The starting design was a nanobody set against the glutaredoxin-like domain (DUF836) of Moraxella cuniculi.

Target sequence: MSTILSPSTRLILAQLNTNKHLLSHAHPDGTQIIAEILACFTTTHAAKTWYLLGTDGCHLCQIATQTVNQALSIITNPPTLATLDLSDSSDLLLVDMLGSSIPILIANNRLLCYPFGLMDITQIINP

Starting nanobody: QVQLVESGGGLVQPGRSLRLSCAASGYTDEILLMAWYRQAPGKQRELVASIFIGGNTNYADSVKGRFTISRDNGKNTVYLQMNSLKPEDTAVYYCNVGGDRYWGQGTQVTVSS

The two are predicted to dock like this:
Amino acid sequence: MSTILSPSTRLILAQLNTNKHLLSHAHPDGTQIIAEILACFTTTHAAKTWYLLGTDGCHLCQIATQTVNQALSIITNPPTLATLDLSDSSDLLLVDMLGSSIPILIANNRLLCYPFGLMDITQIINP
Amino acid sequence: QVQLVESGGGLVQPGRSLRLSCAASGYTDEILLMAWYRQAPGKQRELVASIFIGGNTNYADSVKGRFTISRDNGKNTVYLQMNSLKPEDTAVYYCNVGGDRYWGQGTQVTVSS
């Protein structure tokens, strides 16, 4: 059993099922939680990258991508939006914990669980 | 109300096969992820296999090559084909929809000579 997620991260992520907004605001452990999530994927962690976590066959993931791109189109020097497929995670516990919460926007040390709109995204930009 | 009903368990000898089924009812939205878990006495529940709506699958290392997860999206039903069963596969098997906190009674699988 291979796991990247620390026990403290697992405890926090387990709460997302009952509190989808838990990480939509600043959280003391937010930076570490996101770093551990991203470590489950084979990605380049280029600066100023936002990630949309979803999966194939997910209609809401397409809508979420369009919404994020709209928000980014009005920002000076916007981040790059990259997509991740949750099924590609090297840690099965992450798949289990987040599978009912996708699509998720990972941006500015926050996790924004769908549903979200342009207003929610602009609040991440201008907290 | 959401309900998850597991079936297909039993007592079998090592090396034999079983097929588990689980029907999910009461969901109003598409179920993006369906999964099988197991819990042996005195141990924590562990993820065995998962399958996304698009067909992508993940397996625990201990069952890769022996177990196959599949789903029928039209029936919201998930299956687990368990081949080459070993005594260490003995557990109560549960299905779930990606981290849902509601669990049914499960179905017992016992592998013993």

All structures and binding effects described here were predicted by computation, and none was measured. Residues are numbered sequentially along each chain, not by an antibody scheme.

The binder's CDR2 supplied much of the interface. Its Phe52 lay against target Thr55, Leu86, Ser87 and Val95, and its Ile53 against target Gly57. Binder Asn56 and Asn58 both hydrogen-bonded to target Ser87. From the framework, Tyr37 hydrogen-bonded to target Asp96, and Leu47 rested on target Leu92. Leu33 in CDR1 met target Gly99, while the backbone of Gly98 in CDR3 hydrogen-bonded to target Ser100.

Each mutant was made from, and compared with, the best design so far, called the baseline.

## Asparagine 58 to leucine

Changing binder asparagine 58 to leucine was predicted to be favorable for binding. Asparagine had hydrogen-bonded to the backbone of target Ser87 and touched Leu92. Leucine gave up the bond but reached both Leu92 and Val95, suggesting that this helical patch suited a hydrophobic partner. Elsewhere, binder Glu30 and Gly98 gained hydrogen bonds to the backbones of target His59 and Ser100, respectively. This mutant became the baseline.

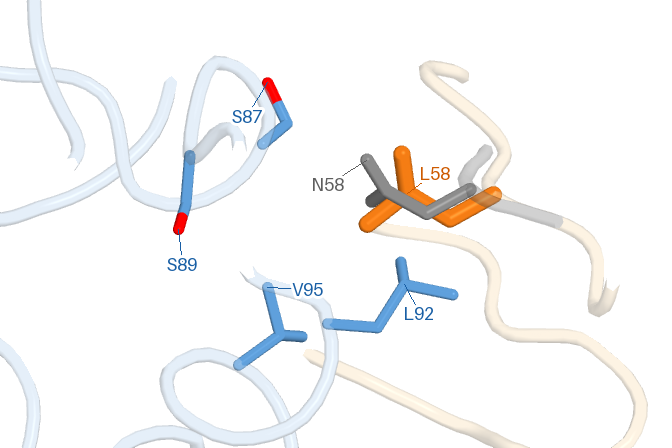
Binder asparagine 58 (gray) to leucine (orange), with target Ser87, Ser89, Leu92 and Val95 in blue. Only one of the repeated predictions is pictured each time, with dashes for its possible hydrogen bonds; the discussion ignores those that don't recur across predictions.

## Leucine 58 to glycine

The leucine 58 to glycine mutant was predicted to bind worse. Without a side chain, the position lost target Val95 and only grazed Leu92, supporting the idea that hydrophobic contact mattered here. Leucine stayed.

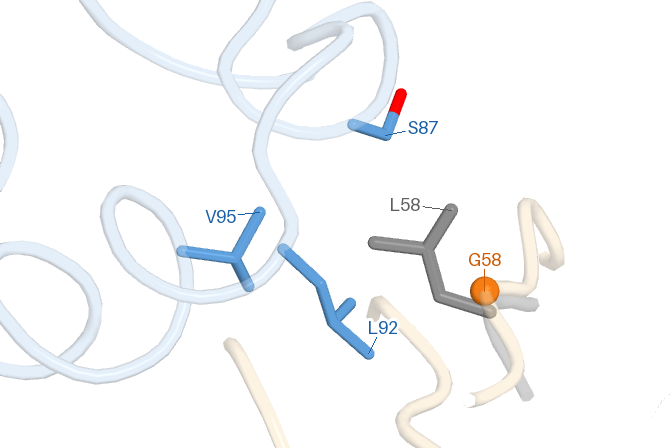
Leucine 58 to glycine, beside target Ser87, Leu92 and Val95.

## Asparagine 56 to isoleucine

I'd call asparagine 56 to isoleucine a heavy loss for predicted binding. The binder's amide had nestled against target Ser87 and hydrogen-bonded to it, which isoleucine's side chain cannot do. That may explain the loss, but the mutant could not be placed reliably on the target and was dropped.

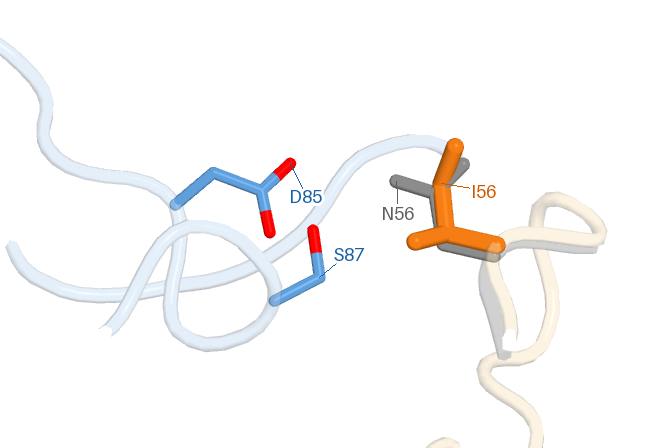
Asparagine 56 to isoleucine, near target Asp85 and Ser87.

## Tyrosine 59 to serine

As for tyrosine 59 to serine in CDR2, the binder ended up with about the same predicted affinity. Both residues merely brushed target Leu92, so the ring probably contributed little to the interface. The baseline kept tyrosine.

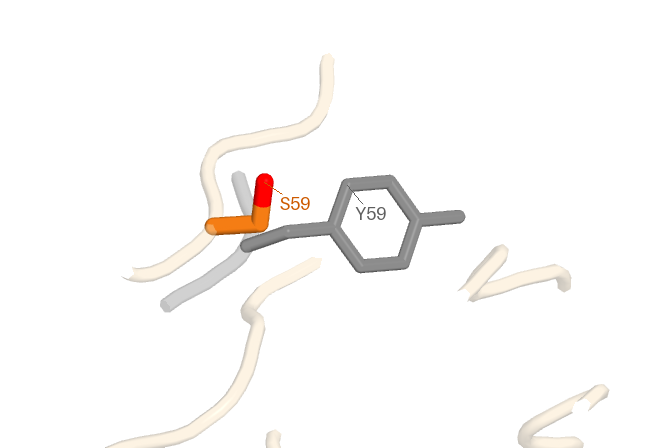
Tyrosine 59 to serine, with no target residue close enough to draw.

## Phenylalanine 52 to valine

Changing phenylalanine 52 to valine was computed to be strongly unfavorable. The ring had spanned target Thr55, Leu86, Ser87 and Val95, whereas the mutant had no trustworthy binding arrangement. Valine is also hydrophobic but was presumably too small to cover that surface. Phenylalanine remained.

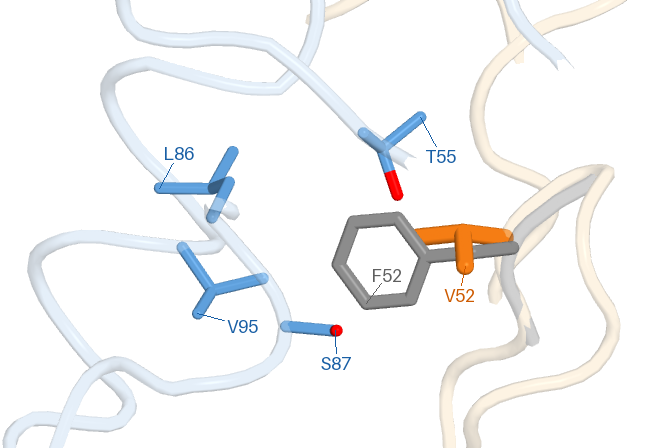
Phenylalanine 52 to valine, laid onto the earlier design's pose, with target Thr55, Leu86, Ser87 and Val95.

## Glutamate 30 to phenylalanine

The glutamate 30 to phenylalanine mutant bound worse in the model and was set aside. This CDR1 glutamate had leaned on target His59 and hydrogen-bonded to its backbone. Phenylalanine made no lasting contact, so a polar interaction appeared to be lost with nothing in return.

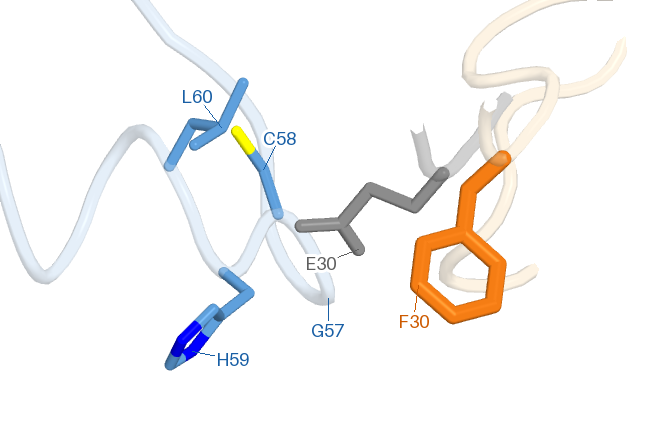
Glutamate 30 to phenylalanine, with target Gly57, Cys58, His59 and Leu60.

## Asparagine 56 to leucine

I'd count asparagine 56 to leucine as a large setback for predicted binding. No dependable pose emerged, and asparagine stayed. Leucine is close to asparagine in shape, which pointed to the missing hydrogen bond with target Ser87 as a likelier cause than size.

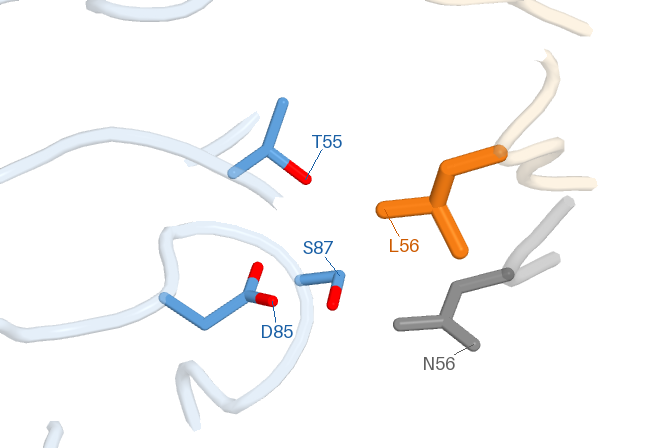
Asparagine 56 to leucine, near target Thr55, Asp85 and Ser87.

## Leucine 58 to phenylalanine

With leucine 58 changed to phenylalanine, the binder ended up far weaker in the prediction. Leucine had fitted against target Leu92 and Val95, but this mutant could not be positioned with confidence. The larger, rigid ring may have crowded the patch, and leucine was retained.

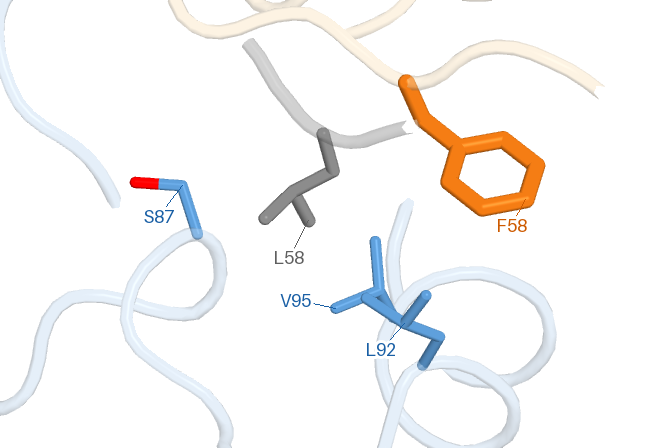
Leucine 58 to phenylalanine, beside target Ser87, Leu92 and Val95.

## Glycine 98 to phenylalanine

Glycine 98 to phenylalanine was favorable for modelled binding. Glycine had offered only backbone hydrogen bonding to target Ser100. In its place, the ring lay across target Asp96, Gly99 and Ser100. Binder Leu33 also reached target Ile102, and binder Leu47 reached target Val95 and Asp96. Because a glycine such as target Gly99 leaves the backbone accessible, a flat ring plausibly fitted well there. The substitution joined Leu58 in the baseline.

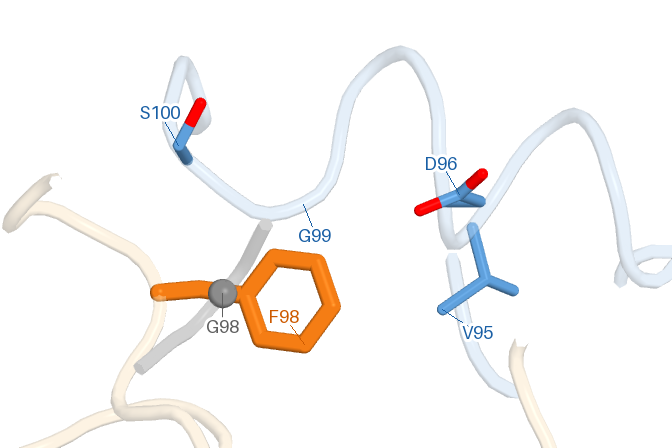
Glycine 98 to phenylalanine, with target Val95, Asp96, Gly99 and Ser100.

## Glutamate 30 to histidine

The glutamate 30 to histidine mutant was predicted to bind less well. In this baseline, glutamate only skimmed target Gly57 and His59, and histidine held no consistent contact. So small a difference in contacts did not explain the decline. Glutamate stayed.

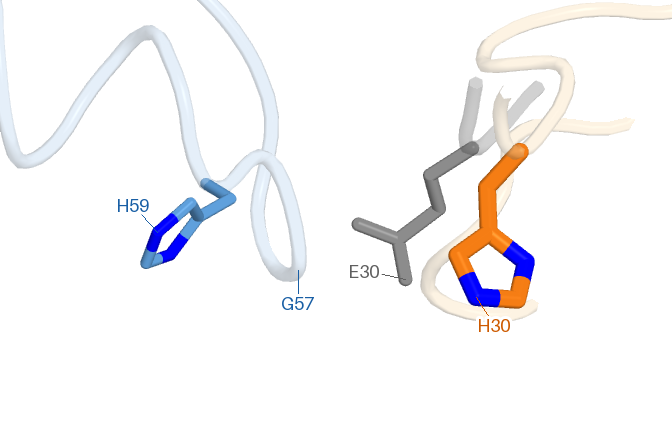
Glutamate 30 to histidine, near target Gly57 and His59.

## Asparagine 56 to threonine

I'd call asparagine 56 to threonine a severe loss for computed binding. The mutant had no reliable pose and was discarded. Threonine can hydrogen-bond, but it is shorter and branches near the backbone. Taken with isoleucine and leucine, it suggested that target Ser87 needed a partner with asparagine's reach as well as its polarity.

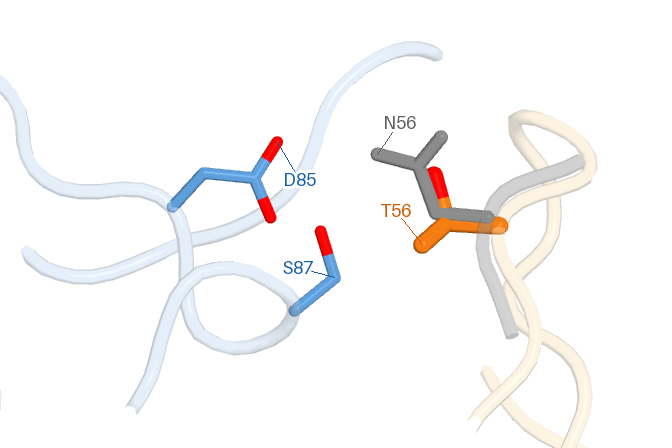
Asparagine 56 to threonine, near target Asp85 and Ser87.

## Isoleucine 53 to tyrosine

As for isoleucine 53 to tyrosine, predicted binding ended up far worse. Isoleucine had sat against target Gly57, while tyrosine scarcely met Asp56 and Gly57. Binder Leu32 and Leu33 both lost target Ile102, and binder Gly54 lost a backbone hydrogen bond with target Asp56. The bulky ring may have displaced both CDR1 and CDR2. Isoleucine was kept.

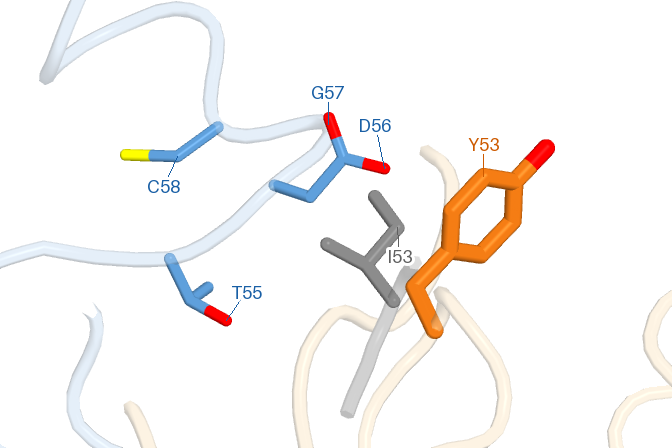
Isoleucine 53 to tyrosine, with target Thr55, Asp56, Gly57 and Cys58.

## Phenylalanine 52 to serine

Phenylalanine 52 to serine was highly unfavorable in the prediction. Serine touched and hydrogen-bonded to target Thr55 but abandoned Leu86, Ser87 and Val95. Binder Asn56 switched its hydrogen bond from target Ser87 to Asp85. Although binder Leu33 picked up target Gly99, binder Leu47 and Phe98 lost target Asp96. As with valine, a small residue seemed unable to replace the ring's broad contact, so phenylalanine stayed.

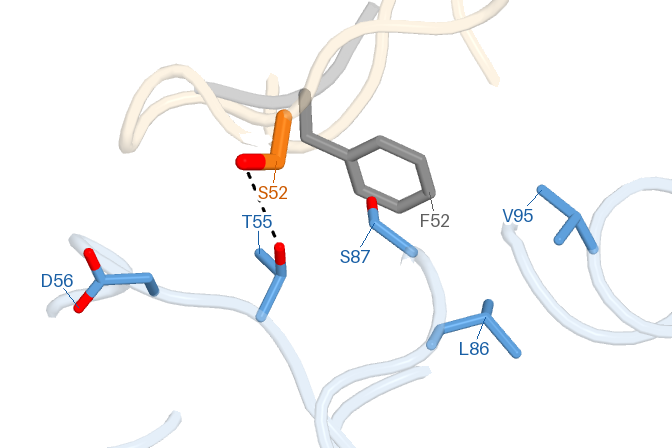
Phenylalanine 52 to serine, with target Thr55, Asp56, Leu86, Ser87 and Val95.

## Phenylalanine 98 to aspartate

The phenylalanine 98 to aspartate mutant was modelled to bind far worse and was dropped. Aspartate lost target Asp96 and hardly reached target Gly99 and Ser100. The contacts that binder Leu33 and Leu47 had gained with the ring also vanished. Besides covering less surface, the carboxylate may have been repelled by target Asp96.

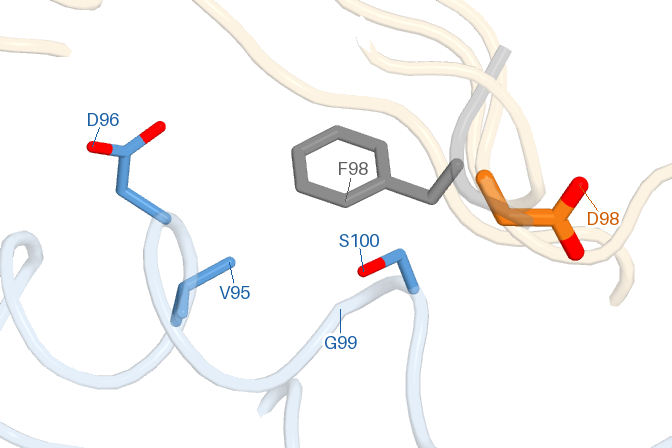
Phenylalanine 98 to aspartate, with target Val95, Asp96, Gly99 and Ser100.

## Phenylalanine 98 to leucine

I'd rate phenylalanine 98 to leucine a loss for predicted binding. Leucine touched target Val95 instead of Asp96, Gly99 and Ser100. Binder Leu33 lost target Ile102, and binder Leu47 lost target Val95. Hydrophobicity alone apparently fell short of a broad aromatic face, and the baseline held.

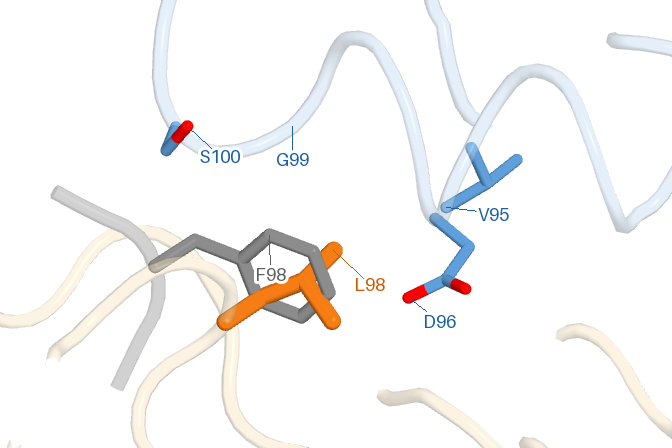
Phenylalanine 98 to leucine, with target Val95, Asp96, Gly99 and Ser100.

## Leucine 33 to methionine

With leucine 33 changed to methionine, the binder ended up with weaker predicted binding. This CDR1 position traded target Ile102 for Val95, while binder Leu47 lost its own contact with that valine. The longer, flexible chain may have disturbed neighboring packing. It was not adopted.

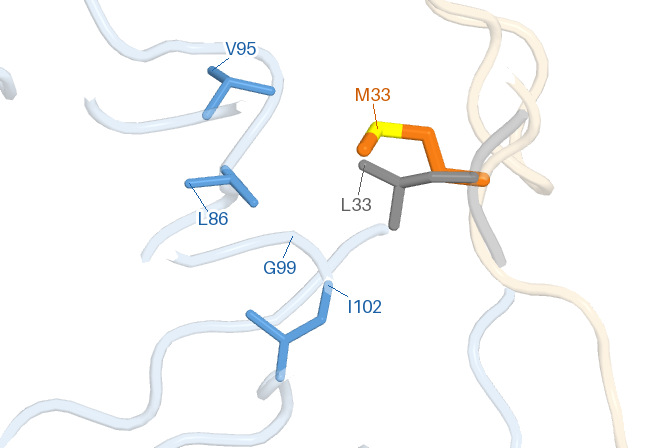
Leucine 33 to methionine, with target Leu86, Val95, Gly99 and Ile102.

## Leucine 33 to isoleucine

Leucine 33 to isoleucine was computed to be favorable and entered the baseline. The side chain's contact moved from target Ile102 to target Gly99. Since these residues are isomers, the gain probably reflected shape, with branching nearer the backbone suiting this target loop, though the exchange of contacts alone did not establish that.

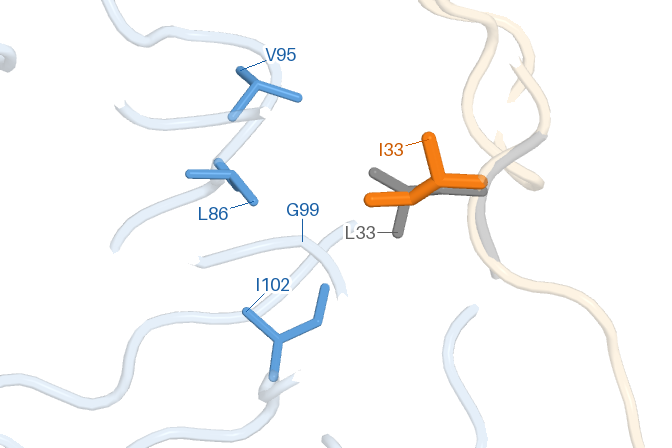
Leucine 33 to isoleucine, with target Leu86, Val95, Gly99 and Ile102.

## Leucine 32 to methionine

The leucine 32 to methionine mutant was predicted to bind about as well as the baseline. Both side chains rested on target Cys58 and Ile102, so this CDR1 site seemed to accept either hydrophobic shape. Leucine remained.

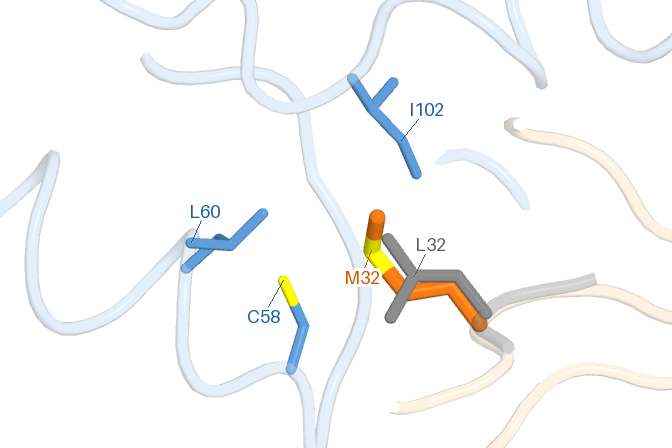
Leucine 32 to methionine, beside target Cys58, Leu60 and Ile102.

## Glycine 99 to tyrosine

I'd call glycine 99 to tyrosine, in the binder's CDR3, a winner for predicted binding, and it was carried forward. Glycine had only brushed target Ser100, tyrosine found no stable partner, and binder Gly54 lost its backbone hydrogen bond with target Asp56. These contacts did not explain the gain. Replacing glycine might have stiffened the loop, but that remained conjecture.

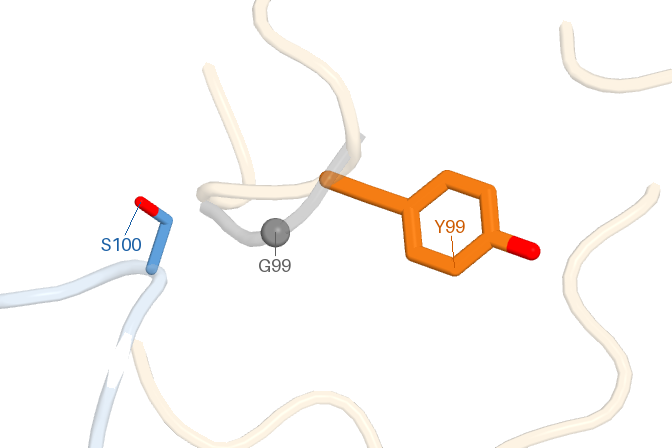
Binder glycine 99 to tyrosine, near target Ser100.

## The resulting design

The best design combined leucine 33 to isoleucine, asparagine 58 to leucine, glycine 98 to phenylalanine and glycine 99 to tyrosine. It was predicted to bind far better than the start, with a confidently modelled interface.

Final nanobody: QVQLVESGGGLVQPGRSLRLSCAASGYTDEILIMAWYRQAPGKQRELVASIFIGGNTLYADSVKGRFTISRDNGKNTVYLQMNSLKPEDTAVYYCNVFYDRYWGQGTQVTVSS

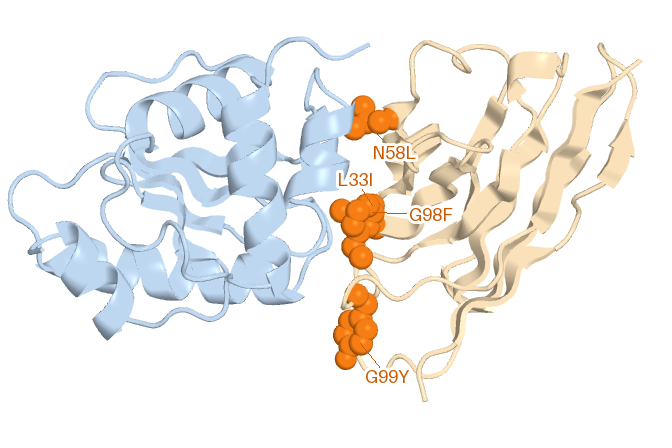
The whole final complex, with the target pale blue, the binder pale orange and side chains that differ from the start as orange spheres.

The predictions favored a binder built around two aromatic rings: Phe52 against target Thr55, Leu86, Ser87 and Val95, and Phe98, which finished against target Val95, Gly99 and Ser100. Around them, they favored medium-sized aliphatic side chains, with Leu58 on target Ser87 and Leu92, Ile53 on target Gly57, Ile33 on target Gly99, and leucine or methionine at position 32 on target Cys58 and Ile102. Tyrosine was preferred to glycine at binder position 99, for unclear reasons.

The favored polar residues were binder Asn56, hydrogen-bonded to target Ser87, and binder Glu30, bonded to the backbone of target His59. In the final model, target Asp96 also formed a hydrogen bond with binder Tyr37 and a salt bridge with binder Arg101, while binder Leu47 covered target Leu92, Val95 and Asp96. Those three binder positions were never varied, so their importance remained untested.

The predictions argued most strongly against shrinking binder Phe52, replacing Asn56, placing an aromatic ring at position 53 or 58, or putting aspartate at position 98 beside target Asp96.